# Fitting a minibinder to a DUF6711 family protein

A tryptophan sits on a strand of our target, a DUF6711 family protein from Eubacterium, in a site that spans both sheet and helix. A 94-residue minibinder meets this site with its first strand and third helix.

Target sequence: MGFGTLLRVNKIAIKDPLSYQVSISDIDASANRNANGNLIRDRIATKYKIESSWSALQTDEMMTLLQAVREEFFEVEFFDPYTGSFTTATMYVGDRASPLAYATEAGEYVWENLKMNFIER

Starting binder: GPFLLFARQYEKDGKLVYKITLEVQLEGEEEVKEYEVEADAEKSTAKDIAEMVIEEHPELKNSEEAEEIKEKIRKALEVMLKILKLYREIFYNR

Predicted structure:
């Protein structure tokens, strides 16, 4: 696993996640059925979502990741498997699931189960 | 002996708590033992929690290693709680 082959946040390369999933959702102003039963949709936007998780992180890696997403909104450049190229969008992080931290006698600090869902603005 | 300290935070009844778990093998013991505390995340310092771990567990309190273990817990939590606080600033306050 390297850095920045999948994600950059505000042009800073991010450690490649262990799991990486890109999805696309449509945002509709309305969705109704007409008299013939056909779906009529007033689509106003298409939005990306990136689900990422990391394996064991050292403290400096954890700090770098957290600092990169500290602002409410940020620019994400990400590999888009739907196009086979990189896409840039303004995104924020959603969902919360507390990571587990542990410290060993040798003074190693390890962070497990960090998850970040990047959601297009 | 072996020393491993775990920390996580979560919401419990609208309040943030830390769950701290110590795994340690005391001098002269054959087994690694596990000791847990829960602490109010907004009110508890690393020092407070280190004291809680020792005081709530007579085996630790009465050991010759008590002060050494307490200081190891305090030092580790200073690092770990700083990061957990940054995490909740980003994910809990948005």
């Amino acid at each position: 696993m390297g850095f920045g082959t999948l994600l950059r946040v505000n042009k800073i390369a991010i450690k490649d996640p262990l799991s990486y999933q890109v999805s696309i959702s449509d945002i509709d102003a309305s969705a109704n059925r007409n008299a013939n039963g056909n779906l009529i949709r007033d689509r106003i936007a298409t939005k990306y979502k990136i689900e990422s998780s990391w394996s064991a992180l050292q403290t400096d890696e954890m700090m770098t990741l957290l600092q990169a997403v500290r602002e409410e909104f940020f620019e994400v450049e990400f590999f888009d498997p739907y196009t086979g190229s990189f896409t840039t969008a303004t995104m924020y992080v959603g969902d919360r699931a507390s990571p587990l931290a542990y410290a060993t006698e040798a003074g190693e600090y390890v962070w497990e189960n960090l998850k970040m869902n990047f959601i297009e603005r | 002996g072996p020393f491993l300290l775990f920390a996580r935070q979560y919401e419990k009844d609208g309040k943030l708590v830390y769950k701290i778990t110590l795994e340690v093998q005391l001098e002269g013991e054959e087994e690694v033992k596990e000791y847990e505390v829960e602490a109010d995340a907004e009110k508890s310092t690393a020092k407070d929690i280190a004291e809680m771990v020792i005081e709530e567990h007579p085996e630790l309190k009465n050991s010759e290693e008590a002060e050494e273990i307490k200081e190891k817990i305090r030092k580790a939590l200073e690092v770990m709680l700083k990061i957990l606080k940054l995490y909740r600033e980003i994910f809990y306050n948005r």

Every structure here is predicted, and every shift in binding is computed rather than measured. Each candidate alters the working design, the best binder so far.

## The paired strand

The binder with L4R/L5V should bind less avidly than the starting design. Binder position 4 still rests against target Tyr102 and Thr104, and position 5 keeps its backbone hydrogen bond to target Ala103. These contacts do not explain the loss, and either change could be responsible.

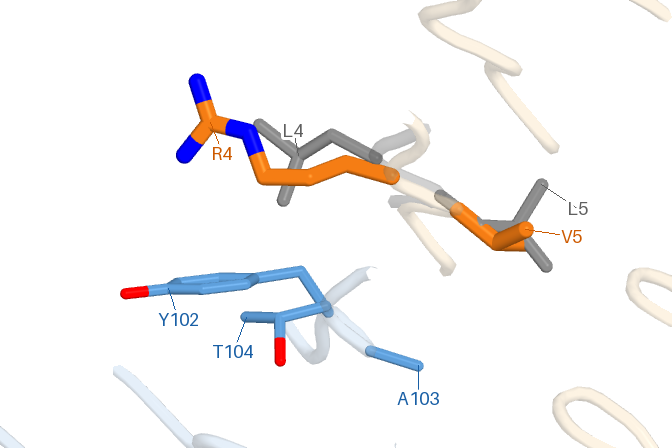
L4R/L5V beside target Tyr102, Ala103 and Thr104, with old side chains gray, new ones orange and target residues blue. Each close-up shows one of several predicted models, with close polar atoms joined by dashes; the description keeps to bonds found in a majority of the models.

## The end of the third helix

L84N/F91D is expected to weaken the complex. Binder Leu84 lies against target Trp111, which asparagine only grazes. Aspartate at 91 forms a salt bridge with target Arg96 but gives up phenylalanine's contacts with target Val93 and Met116. The charge pair probably cannot repay the lost nonpolar packing.

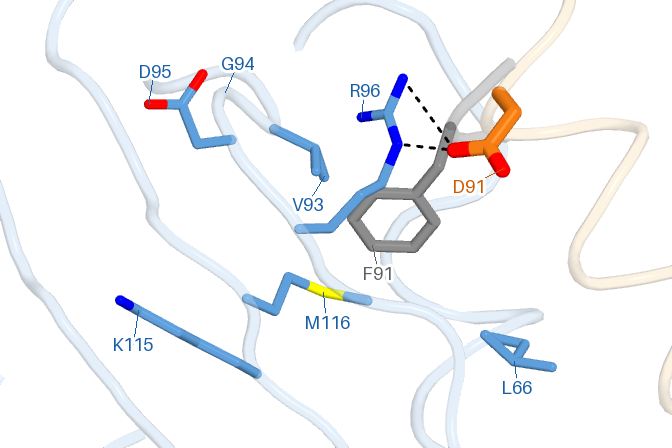
F91D among target Leu66, Val93, Arg96 and Met116.

Y87W keeps predicted affinity about the same. Binder Tyr87 touches target Leu66, Ser98, Pro99 and Leu114 and hydrogen-bonds to the backbone of Ala97. Tryptophan loses that bond but adds packing against target Met62, Arg96 and Ala97, perhaps an even trade.

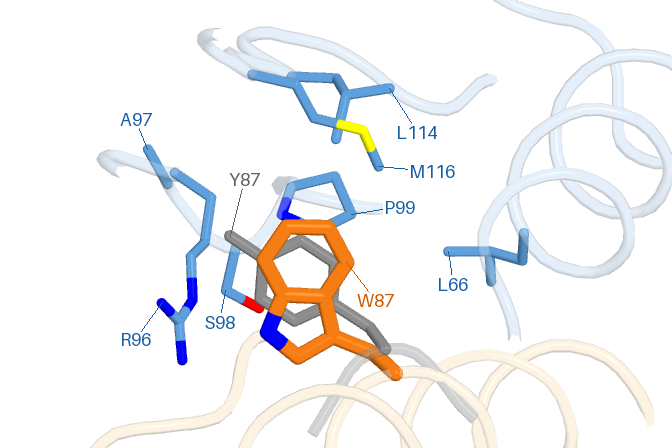
Y87W with target Leu66, Ala97, Pro99 and Leu114.

The binder with Y87H should bind about as avidly as the working design. The smaller ring keeps target Leu66, Pro99 and the bond to Ala97, while losing Ser98 and Leu114. Several aromatic rings apparently serve here. The starting sequence remains the working design.

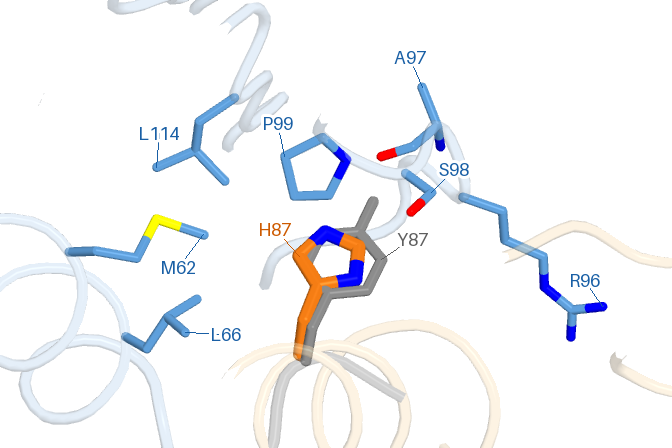
Y87H with target Leu66, Ala97, Ser98 and Pro99.

## The first strand and the neighboring helix

F3L/A76L is expected to strengthen the complex. Leucine at binder position 3 preserves phenylalanine's packing and backbone hydrogen bond with target Glu105. On the helix, Leu76 settles against target Ala103 and Tyr109, which alanine scarcely reaches. Filling that space plausibly helps, although neither change is tested alone. Both enter the working design.

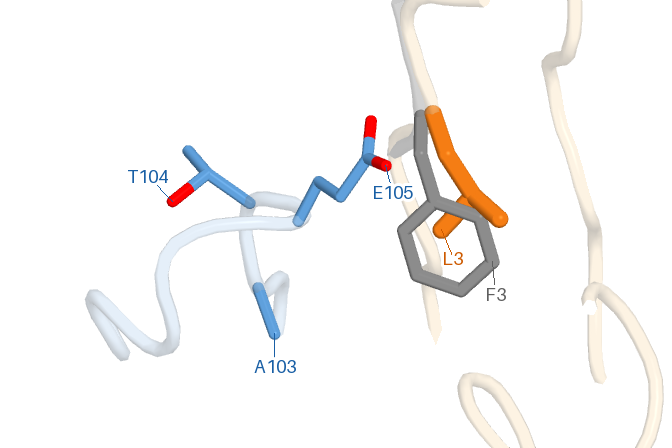
F3L beside target Ala103, Thr104 and Glu105.

Here is what L3K does: it lowers predicted affinity. Lysine makes a salt bridge with target Glu105 in place of leucine's packing and backbone bond. The backbone bond to target Ala103 also passes from binder Leu5 to Leu4, suggesting that the strand slips into a less favorable pairing.

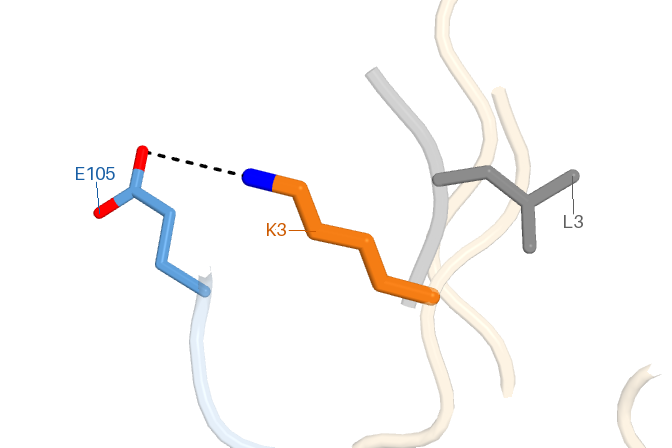
L3K near target Glu105, with the old binder laid onto the new pose.

With L5I, the binder should hold the target less avidly than the working design. The backbone bond to target Ala103 persists, so the contacts offer no explanation. Isoleucine branches closer to the backbone than leucine and may fit the binder's own fold less well.

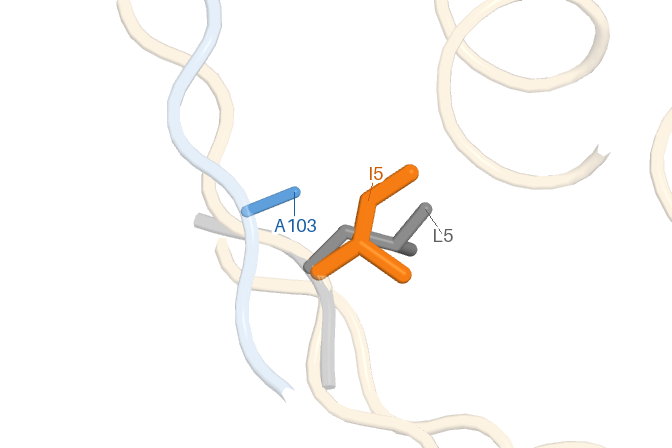
L5I opposite target Ala103.

Note that L3V is expected to weaken the complex. Valine keeps the backbone pairing with target Glu105 and adds another hydrogen bond to it, but loses leucine's packing there. The shorter side chain may lack the necessary reach.

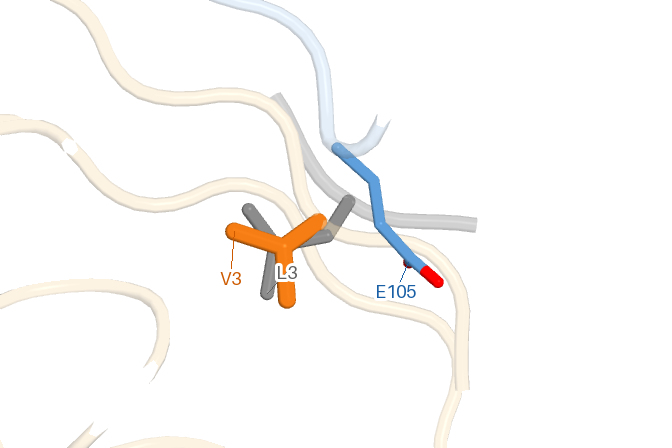
L3V next to target Glu105.

L5N/M80L sharply lowers predicted affinity. Binder positions 5 and 3 lose their backbone bonds to target Ala103 and Glu105. On the helix, Met80 spans target Ala101, Tyr102, Ala103 and Tyr109, whereas leucine reaches only Tyr109 and Trp111. Disrupted pairing and the loss of methionine's flexible reach may both contribute.

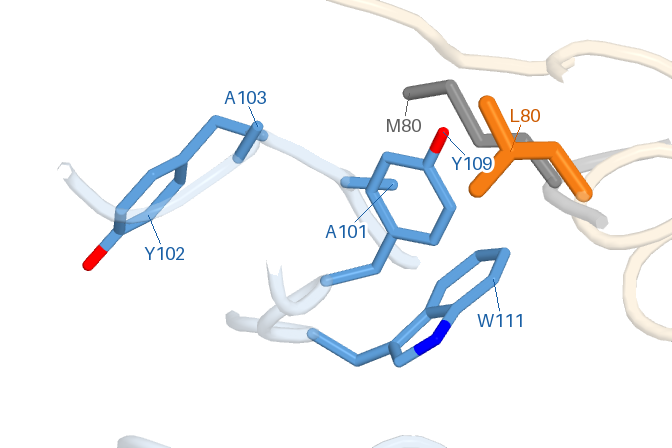
M80L among target Ala101, Tyr102, Ala103, Tyr109 and Trp111.

## The helix against the target's sheet

The binder with Y87R/F91W should bind far less avidly than the working design. Arginine at 87 loses tyrosine's contact with target Leu114 and its bonds to the backbone of Ala97 and Ser98. Tryptophan at 91 exchanges target Val93 for Leu66 and drops a backbone bond to Arg96. Charge in a largely nonpolar patch, extra bulk, or both could be costly.

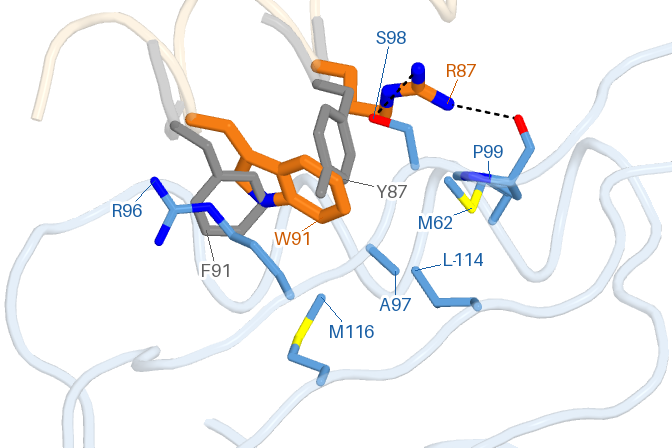
Y87R/F91W with target Arg96, Ala97, Ser98, Leu114 and Met116.

L84F is expected to strengthen the complex. Leucine touches only target Trp111, while phenylalanine also covers Pro99 and Ala101. The broad ring seems to fill this nonpolar surface well enough to outweigh binder Tyr87's lost contacts with target Ala97 and Leu114. Phe84 joins the working design.

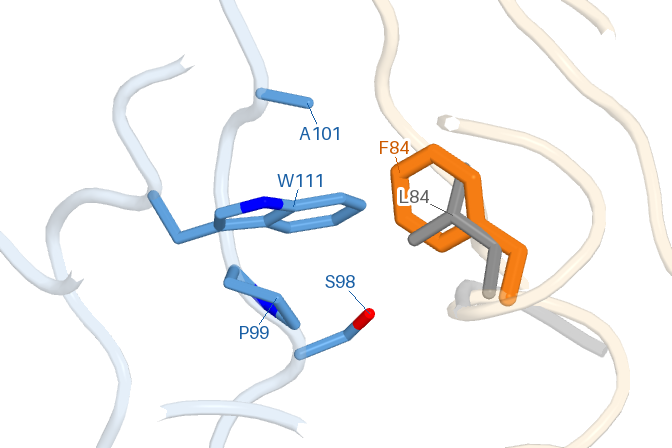
L84F beside target Pro99, Ala101 and Trp111.

## Along the strand and across the helix

G1P leaves modelled affinity essentially unchanged and is not kept. Binder Gly1 only brushes target Glu105, and proline makes no lasting contact. The salt bridge from binder Lys72 to target Glu105 disappears without evident cost.

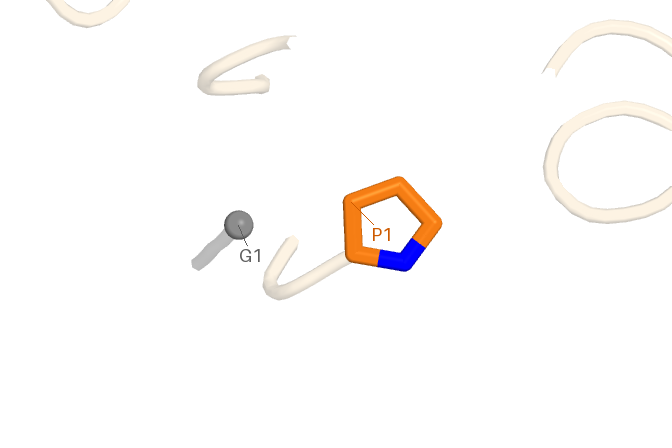
G1P, with no target residue close enough to be drawn.

The candidate with L5H/E89K should bind far less avidly than the working design. The backbone bond to target Ala103 shifts from binder position 5 to 4, and binder Leu3 loses its pairing with target Glu105. Lysine at 89 also removes glutamate's salt bridge to target Arg70. Either disruption could matter.

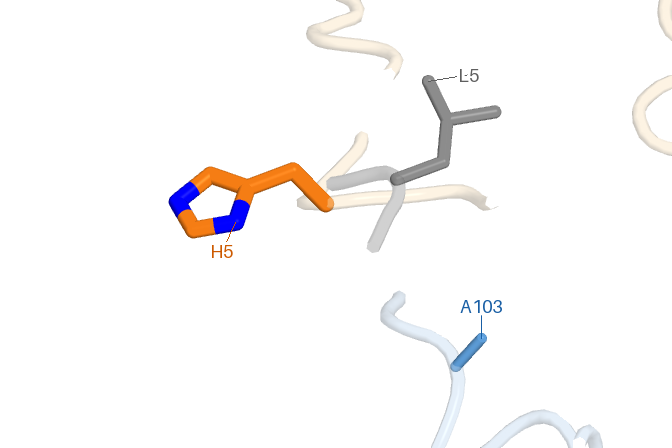
L5H opposite target Ala103.

R8Y is expected to leave the complex about as stable as before. Both side chains lie against target Leu100, suggesting that a ring can stand in for arginine's aliphatic stem. Elsewhere, some contacts form and others break. The working design keeps Arg8.

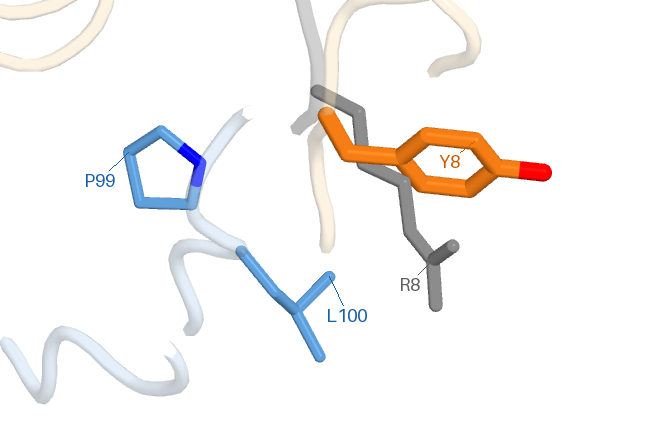
R8Y beside target Pro99 and Leu100.

Here is what A7T/F91M does: it keeps predicted affinity roughly level. Threonine preserves the backbone bond to target Ala101. Methionine, flexible and nonpolar, retains phenylalanine's contacts with target Val93, Arg96 and Met116, so a ring seems optional at binder position 91. Neither change is carried forward.

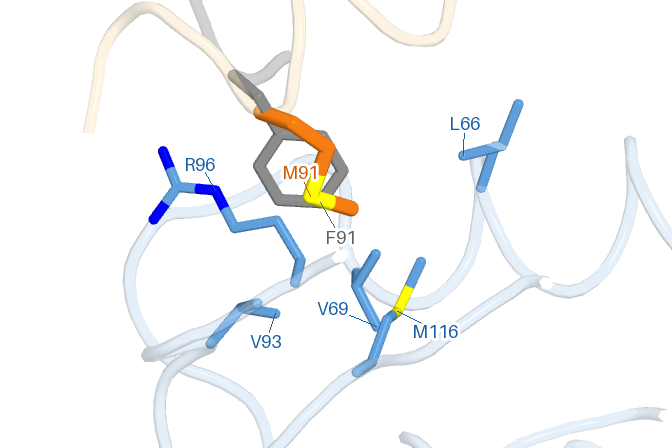
F91M among target Val93, Arg96 and Met116.

The binder with R8E/F84L should bind less avidly than the working design. Glutamate still touches target Leu100, but leucine at 84 gives up target Pro99 and Ala101, keeping only Trp111. This fits the earlier predicted gain from L84F alone, although the charge reversal may also contribute.

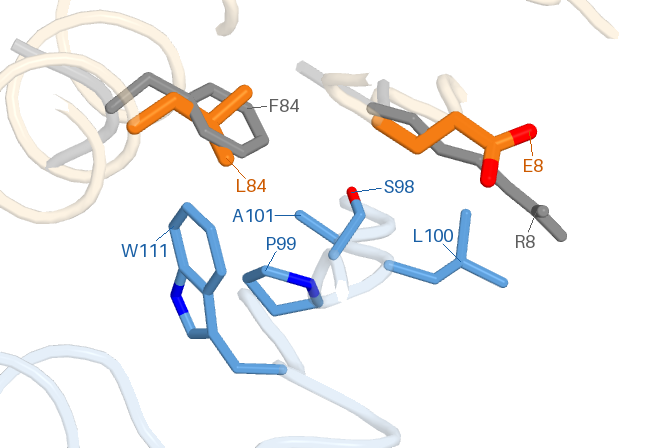
R8E/F84L with target Pro99, Leu100, Ala101 and Trp111.

## The whole interface

The best design carries F3L/A76L/L84F. Its interface is modelled with confidence, and it is predicted to bind far better than the start.

Final binder: GPLLLFARQYEKDGKLVYKITLEVQLEGEEEVKEYEVEADAEKSTAKDIAEMVIEEHPELKNSEEAEEIKEKIRKLLEVMLKIFKLYREIFYNR

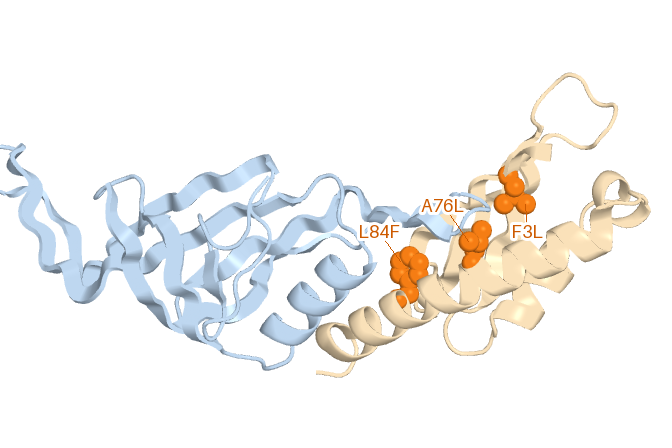
The final complex, with the target pale blue, the binder pale orange and the F3L/A76L/L84F side chains as orange spheres.

The predictions favor a binder strand whose positions 3, 5 and 7 pair with the backbone of target Glu105, Ala103 and Ala101. Leucine is preferred over lysine or valine at 3, and every candidate replacing Leu5 fares worse. Positions 1 and 8 show some freedom.

On the binder helix, they favor broad nonpolar coverage: leucine at 76 and methionine at 80 against target Ala103 and Tyr109, and phenylalanine at 84 across target Pro99, Ala101 and Trp111. An aromatic ring suits binder position 87, phenylalanine or methionine suits 91, and glutamate at 89 complements target Arg70. They argue against disturbing the strand pairing or trading nonpolar packing for charge, even when a new salt bridge forms.